Target, small ribosomal subunit protein bS6 from Tropheryma whipplei: MLGSPLREYELLVSLGSEFEPEAESRVRSLFTPVEPEGVTVKHLDVLGIRKFAYEIKGRNDGVCVVVRFLANAGSIAEIGRQMRLTEDVIRTKLLRVGRK

Starting binder: GLFLIIRINADKITDPEIKAVLEAILNAESDGEFLELAAKLLELAEDSDYVEIMMDSDYNGKPEAVKKGDTVYIYVDIEDLEYLKQ

The two are predicted to dock like this:
């Protein structure tokens, strides 16, 4: 079986604001289980606390982190599972980079 | 819950296996059949130029496939995918 090629993705994730001091490390830990599969974080940027357009899980804001990374599609599902397992994550949006 | 969204421009499909799986998804008769076909599509579509994979925690609907013009959107609960492997 040939492995799948890596593609570039952008993850926007919001954590509860109380996690701002640890936002980078907490978000990086979502990728640790998939690094053996070749997933590589290219860029991670903690944008700080941002207000949501609407209340989510009882919150009106969260600390927003943007990650650009290389992955195959199977690893995307596993990253999603990691986010589901943690209570830190209140909002997620992930898109493949460069698709129109 | 957290959903994967598989967005496919059906007019641009070049891989006949992907085309067949997509049509089977649109005609799936049970939730189990839908889930297994969606997982297969995700594996087949990793290299494709006409498939976009997204993830969105704001989706509040059910697992389903919806055709809008030339584009099909397939919504899969990530929790269901994890349990499929068990």
């Amino acid at each position: 079986m040939l492995g799948s090629p890596l593609r570039e993705y952008e993850l926007l994730v919001s954590l509860g604001s109380e996690f701002e001091p640890e936002a980078e490390s907490r978000v990086r830990s979502l990728f640790t289980p998939v690094e053996p599969e070749g997933v590589t974080v290219k860029h991670l940027d903690v944008l700080g606390i941002r207000k949501f357009a609407y209340e989510i899980k009882g919150r009106n804001d969260g600390v927003c982190v943007v990650v650009r990374f290389l992955a195959n599609a199977g690893s995307i599902a596993e990253i999603g599972r990691q986010m589901r397992l943690t209570e830190d994550v209140i909002r997620t949006k992930l898109l493949r980079v460069g698709r129109k | 819950g957290l959903f994967l969204i598989i967005r496919i421009n059906a007019d641009k499909i070049t891989d006949p296996e992907i085309k067949a799986v997509l049509e089977a998804i649109l005609n799936a008769e049970s939730d189990g059949e839908f889930l297994e076909l969606a997982a297969k599509l995700l594996e087949l579509a990793e290299d494709s130029d006409y498939v976009e994979i997204m993830m969105d925690s704001d989706y509040n609907g059910k697992p389903e496939a919806v055709k809008k013009g030339d584009t099909v959107y397939i919504y899969v609960d990530i929790e269901d995918l994890e349990y499929l492997k068990q």

All structures and binding effects here are computed rather than measured, and they may be mistaken.

## Trial 1

Problem: Binder Asp47 rests on target Pro5 and hydrogen-bonds through its backbone to target Arg7, which binder Ala45 and Val51 graze. What do A45D, D47F and V51E do?

Solution: The variant underperforms in silico, so the start remains the working design. No reliable pose emerges to show which substitution is responsible.

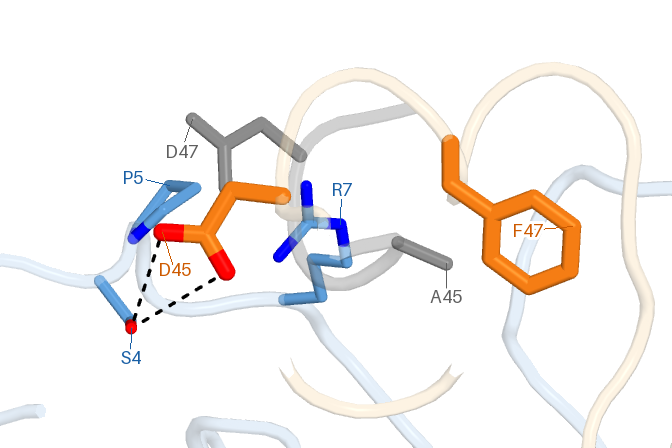
A45D and D47F near target Ser4, Pro5 and Arg7, with old side chains gray, new ones orange and target residues blue. Dashes in these pictures mark polar contacts in a single prediction; only those that persist from model to model count as bonds in the text.

## Trial 2

Problem: Binder Glu46 hydrogen-bonds to target Ser4 and the Gly74 backbone, beside binder Asp47 on target Pro5. How do E46A and D47E fare?

Solution: They bring a predicted gain and enter the working design. Both new residues barely reach the target, so the contacts do not explain the improvement.

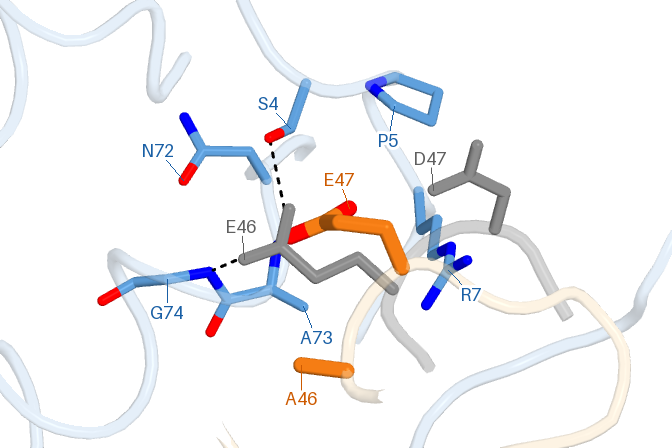
E46A and D47E near target Ser4, Arg7 and Ala73.

## Trial 3

Problem: Binder Asp58 forms a salt bridge with target Arg91, and Glu79, in helix 3, lies against target Arg84. What follows from D58N and E79L?

Solution: The predicted loss is large, with no dependable pose, and both are dropped. Each removes a negative charge beside an arginine, which probably weakens the attraction.

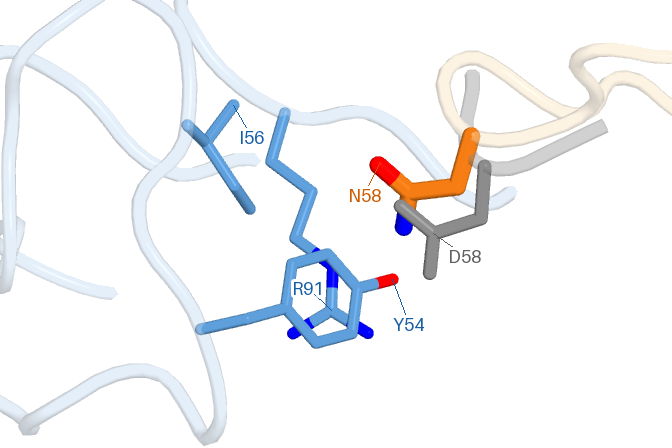
D58N, overlaid on the earlier pose, near target Tyr54, Ile56 and Arg91.

## Trial 4

Problem: Binder Leu42, in helix 2, has no stable target contact. In strand 2, Glu52 grazes target Arg96 and Arg99, and Ile53 touches target Ala73 and Ile76. What about L42Y, E52D and I53V?

Solution: This variant far outperforms the working design in silico and replaces it. Tyr42 lies on target Gly74 and Ala77 and hydrogen-bonds to the backbone there, Asp52 bridges both arginines, and Val53 retains target Ile76. The two new polar anchors plausibly explain the gain, though their shares are unknown.

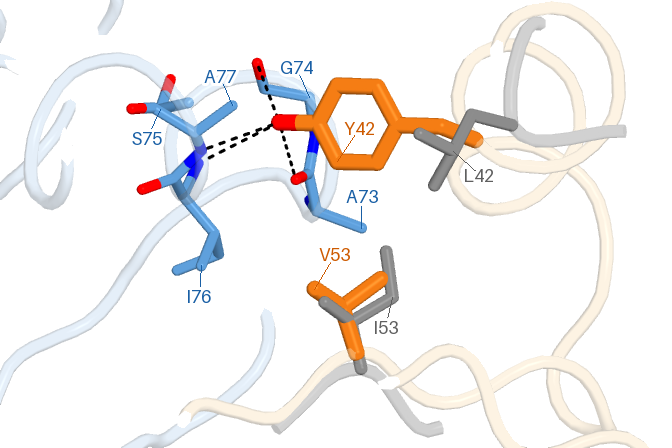
L42Y and I53V beside target Ala73 through Ala77.

## Trial 5

Problem: Binder Leu2 touches target Gly80 and Arg84, Ile78 touches target Gly80 and Arg81, and Thr71 has no lasting contact. What do L2I, T71I and I78L change?

Solution: The set is predicted to be helpful and is carried forward. Ile2 meets target Met83, Arg84 and Thr92, Leu78 covers target Ala77, Gly80 and Arg84, and Ile71 stays clear. The reshaped hydrophobic side chains may fit the target helix better.

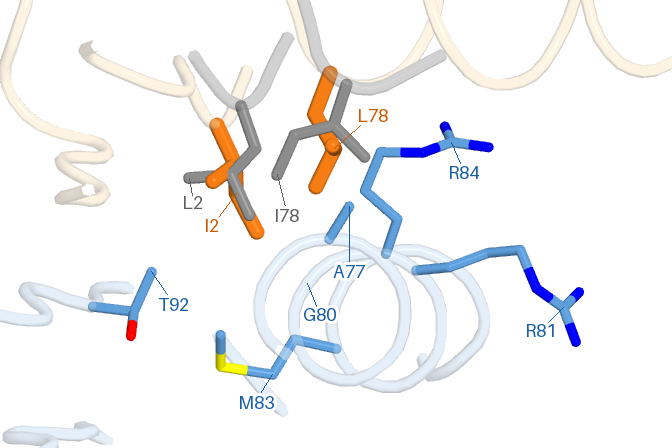
L2I and I78L against target Ala77, Gly80, Met83, Arg84 and Thr92.

## Trial 6

Problem: Binder Glu47 skims target Ser4, Pro5 and Arg7, while Asp56 skims target Thr92 and Lys93. What happens with E47W and D56A?

Solution: The pair is predicted to be very harmful and is discarded. No trustworthy pose remains. As in trial 1, an aromatic ring at 47 may fit poorly, and losing two acids could also matter on this basic surface.

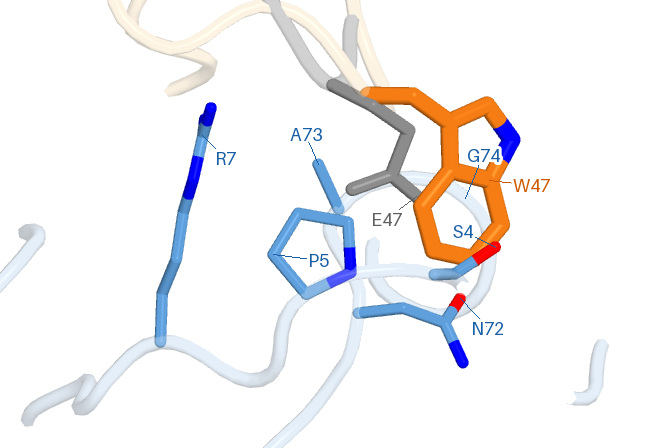
E47W, overlaid on the earlier pose, near target Ser4, Pro5 and Arg7.

## Trial 7

Problem: Binder Met55 sits among target Ile76, Gly80, Met83 and Leu94. Binder Ala46 grazes target Arg7 and Ala73, and Glu79 bridges to target Arg84. How do A46Y, M55W and E79Y compare?

Solution: They underperform badly in silico and are rejected. Trp55 reaches further, to target Leu11, and Tyr46 touches target Ala73 and Gly74, but Tyr79 cannot form the salt bridge and binder Ile2 loses contacts. Crowding and lost charge may outweigh the added packing.

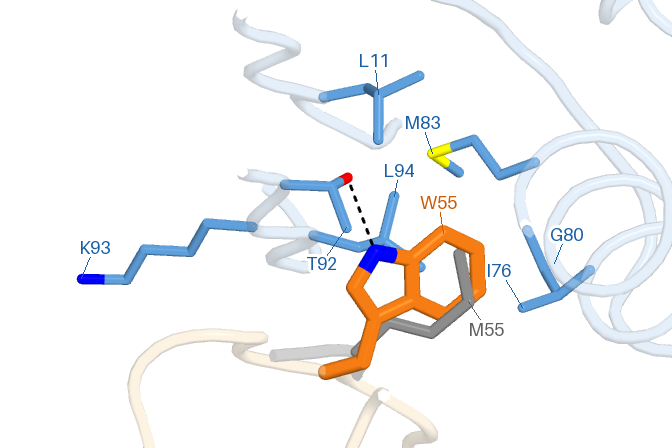
M55W among target Leu11, Ile76, Met83 and Leu94.

## Trial 8

Problem: Binder Tyr42 hydrogen-bonds to the target helix backbone, Val51 bonds through its own backbone to target Arg7, and Leu78 covers target Ala77, Gly80 and Arg84. What comes of Y42M, V51Q and L78I?

Solution: A large predicted loss rules them out. Met42 hardly reaches target Ala77, Gln51 loses the backbone bond, and Ile78 keeps only target Gly80. Methionine's lack of a hydroxyl is one likely cause.

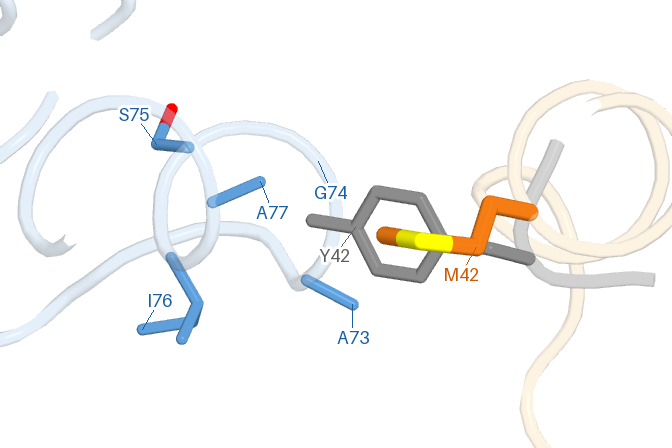
Y42M beside target Ala73 through Ala77.

## Trial 9

Problem: Binder Asp52 pairs with target Arg96 and Arg99, and Asp58 with target Arg91. What is the effect of D52N and D58K?

Solution: The variant falls far behind in silico, without a credible pose, and is set aside. Asparagine keeps aspartate's shape without its charge, and lysine reverses the charge, so lost electrostatic attraction is the probable reason.

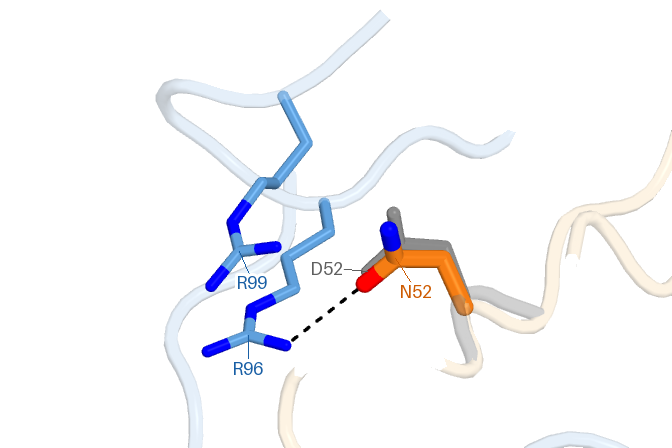
D52N near target Arg96 and Arg99.

## Trial 10

Problem: Neither binder Gly1, at the chain's start, nor Asp31, in helix 2, keeps contact with the target. Do G1P and D31N matter?

Solution: They yield a predicted gain and join the working design. Both remain off the interface, while binder Leu4 now touches target Ala77 and the Asp49 backbone bonds to target Arg96 and Arg99. Any effect is presumably indirect.

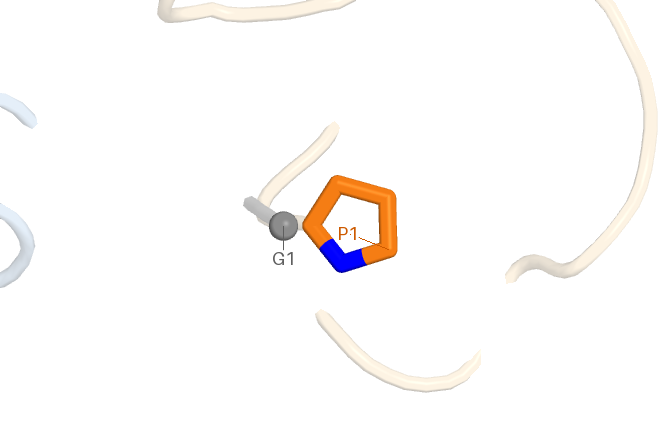
G1P, with no target residue close enough to draw.

## Trial 11

Problem: Binder Met54 leans on target Leu95, whereas Ile6 and Tyr83 have no regular target partner. What do I6F, M54L and Y83R bring?

Solution: They are predicted to be harmless but no better, so the working design stands. Phe6 and Arg83 stay out of contact. Leu54 still meets target Leu95, suggesting that either hydrophobic side chain serves.

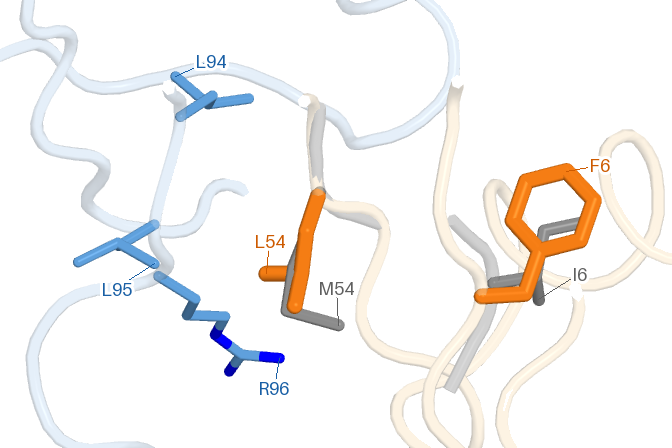
M54L and I6F, with target Leu94, Leu95 and Arg96.

## Trial 12

Problem: Binder Tyr42 bonds to the target helix, the Ser48 backbone bonds to target Arg7, and Asp52 bridges target Arg96 and Arg99. How do Y42F, S48Y and D52Q perform?

Solution: The predicted loss is steep, and none is kept. Phe42 touches only target Ala73, Tyr48 bonds to target Arg96 instead, and Gln52 stays by the arginines without salt bridges. The missing hydroxyl and charge are both plausible causes.

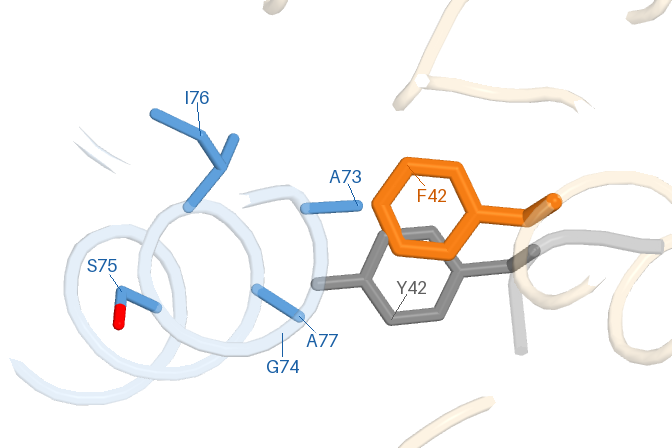
Y42F beside target Ala73 through Ala77.

## Trial 13

Problem: Binder Leu4 touches target Ala77, the Ala45 backbone bonds to target Arg7, and Glu82 lies on target Arg81 and bridges to Arg84. Where do L4T, A45E and E82D lead?

Solution: They underperform heavily in silico and are dropped. Glu45 gains bonds to target Arg7 and Tyr9, but Thr4 and Asp82 lose touch, perhaps being too short. Binder Tyr42 also lets go of target Gly74.

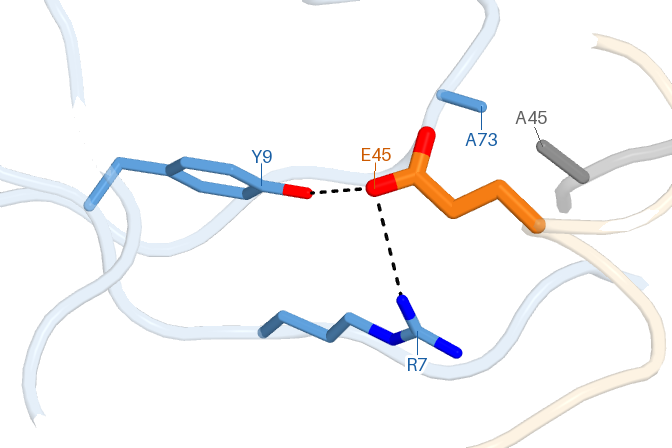
A45E near target Arg7, Tyr9 and Ala73.

## Trial 14

Problem: Binder Leu26, in helix 1, makes no consistent target contact, and Val51 only brushes target Arg7 and Arg96. What do L26F and V51I do?

Solution: The prediction is essentially unchanged, and so the working design stays. Phe26 and Ile51 engage the target no more than their predecessors, which likely explains the tie.

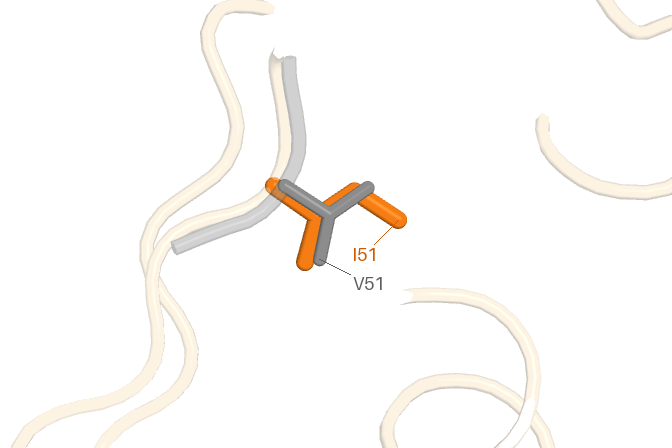
V51I, with no target residue near enough to show.

## Trial 15

Problem: Binder Val53 rests on target Ile76, and Leu78 on target Ala77, Gly80 and Arg84. What results from V53E and L78M?

Solution: Together they are predicted to be strongly harmful and are not adopted. Glu53 leaves target Ile76 to bond with target Arg7 and Tyr9, and Met78 loses target Arg84. The new polar bonds apparently fail to repay the lost packing.

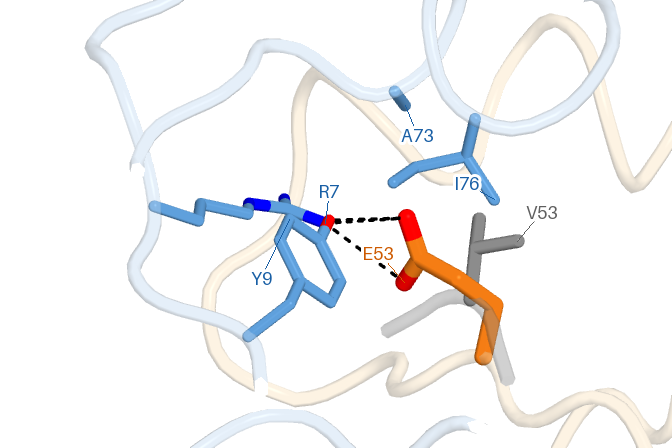
V53E among target Arg7, Tyr9, Ala73 and Ile76.

## Trial 16

Problem: Binder Met54 contacts target Leu95, and Glu64, in strand 3, has no persistent contact. How do M54L and E64Q turn out?

Solution: The pair is neutral in silico and is not taken up. Leu54 again preserves the contact, probably because it is similarly hydrophobic, and Gln64 stays off the interface.

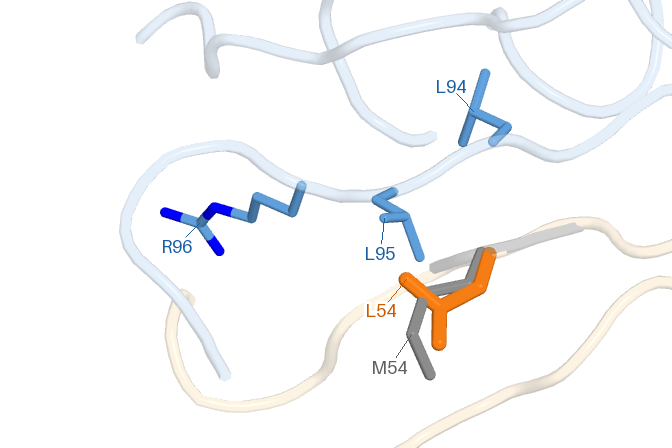
M54L beside target Leu94, Leu95 and Arg96.

## Trial 17

Problem: Binder Ile2 touches target Met83, Arg84 and Thr92, Tyr42 bonds to the target helix, and Asp52 pairs with target Arg96 and Arg99. What about I2G, Y42N and D52W?

Solution: A large predicted loss excludes them, and no convincing pose is found. Packing, reach and charge are removed together, and any of these could be responsible.

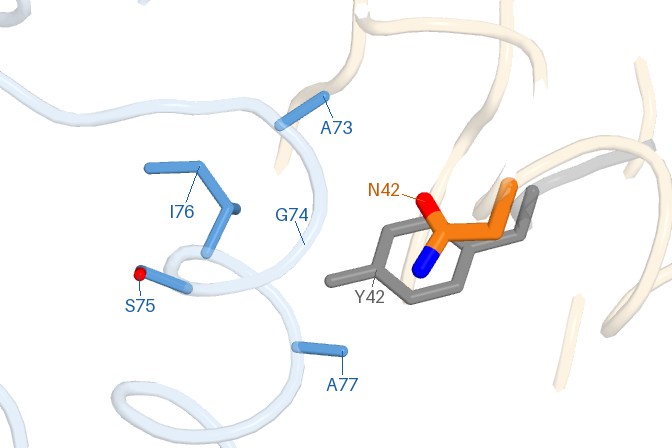
Y42N beside target Ala73 through Ala77.

## Trial 18

Problem: Binder Ala46 lightly touches target residues around Ser4 and Ala73, the Ser48 backbone bonds to target Arg7, and Glu79 bridges to target Arg84. What follows A46I, S48G and E79L?

Solution: The working design far outperforms this variant in silico and is retained. Gly48 keeps its bond, but Leu79 forfeits the salt bridge. Ile46 presses on target Ala73, possibly displacing binder Tyr42, which loses its bond there.

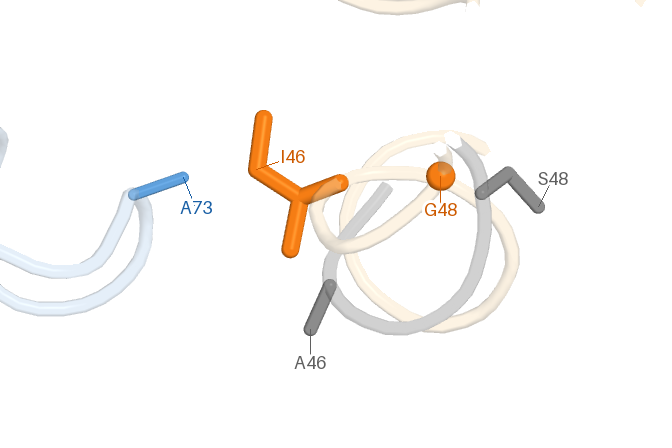
A46I near target Ala73, with the old binder overlaid on the new pose.

## Trial 19

Problem: Binder Ala46 sits lightly by target Ala73 and Gly74, and Met54 leans on target Leu95. What do A46K and M54E produce?

Solution: They are predicted to be very harmful and are left out. Lys46 meets target Gly74 and Glu54 gains a salt bridge to target Arg99, but the binder shifts and loses backbone bonds to target Arg7 and Arg96. A long, positive side chain near target Arg7 may be partly to blame.

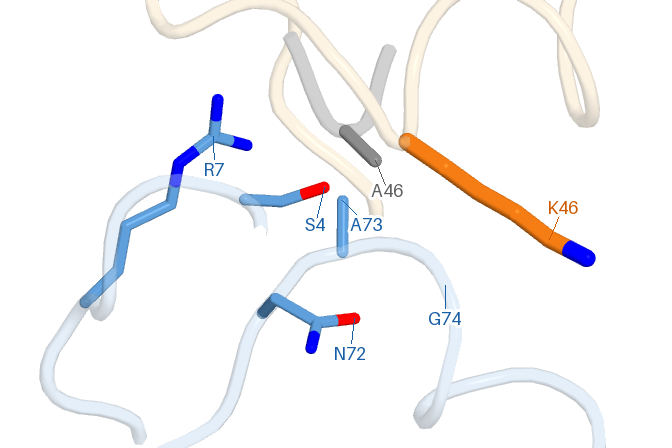
A46K near target Ser4, Arg7, Ala73 and Gly74.

## What the target wants

The best design, from trial 10, combines the substitutions of trials 2, 4, 5 and 10 and far outperforms the start in silico: PIFLIIRINADKITDPEIKAVLEAILNAESNGEFLELAAKLYELAAESDYVDVMMDSDYNGKPEAVKKGDIVYIYVDLEDLEYLKQ

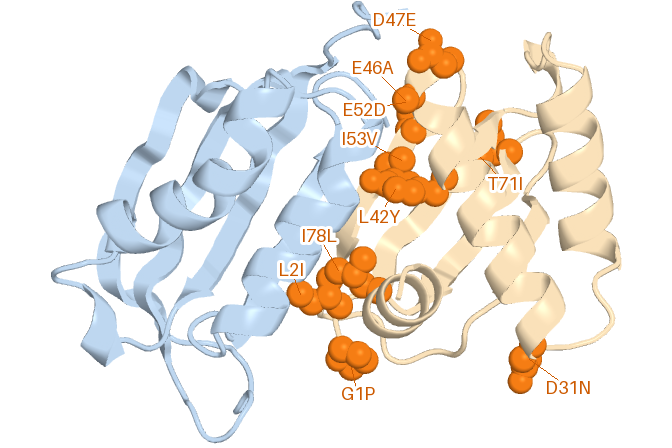
The final complex, with the target pale blue, the binder pale orange and side chains that differ from the start as orange spheres.

The predictions favor a hydrophobic center held by backbone pairing, with binder Met55 and Ser57 hydrogen-bonding to target Leu94 and Thr92. Binder Ile2, Val53, Met55 and Leu78 cover the target helix from Ile76 to Arg84, while methionine or leucine at 54 suits target Leu95. Tyrosine at binder position 42 supplies both a ring and a hydroxyl for the target backbone around Gly74.

Around this center, the models favor acids facing arginines: binder Asp49 and Asp52 for target Arg96 and Arg99, Asp58 for target Arg91, and Glu79 and Glu82 for target Arg84.

The changes to avoid, on these predictions, are removing those charges, replacing Tyr42, enlarging Ala46 or Met55, placing an aromatic ring at 47, and trading hydrophobic packing for a new salt bridge. Each was tried alongside other substitutions, so its individual cost remains an inference.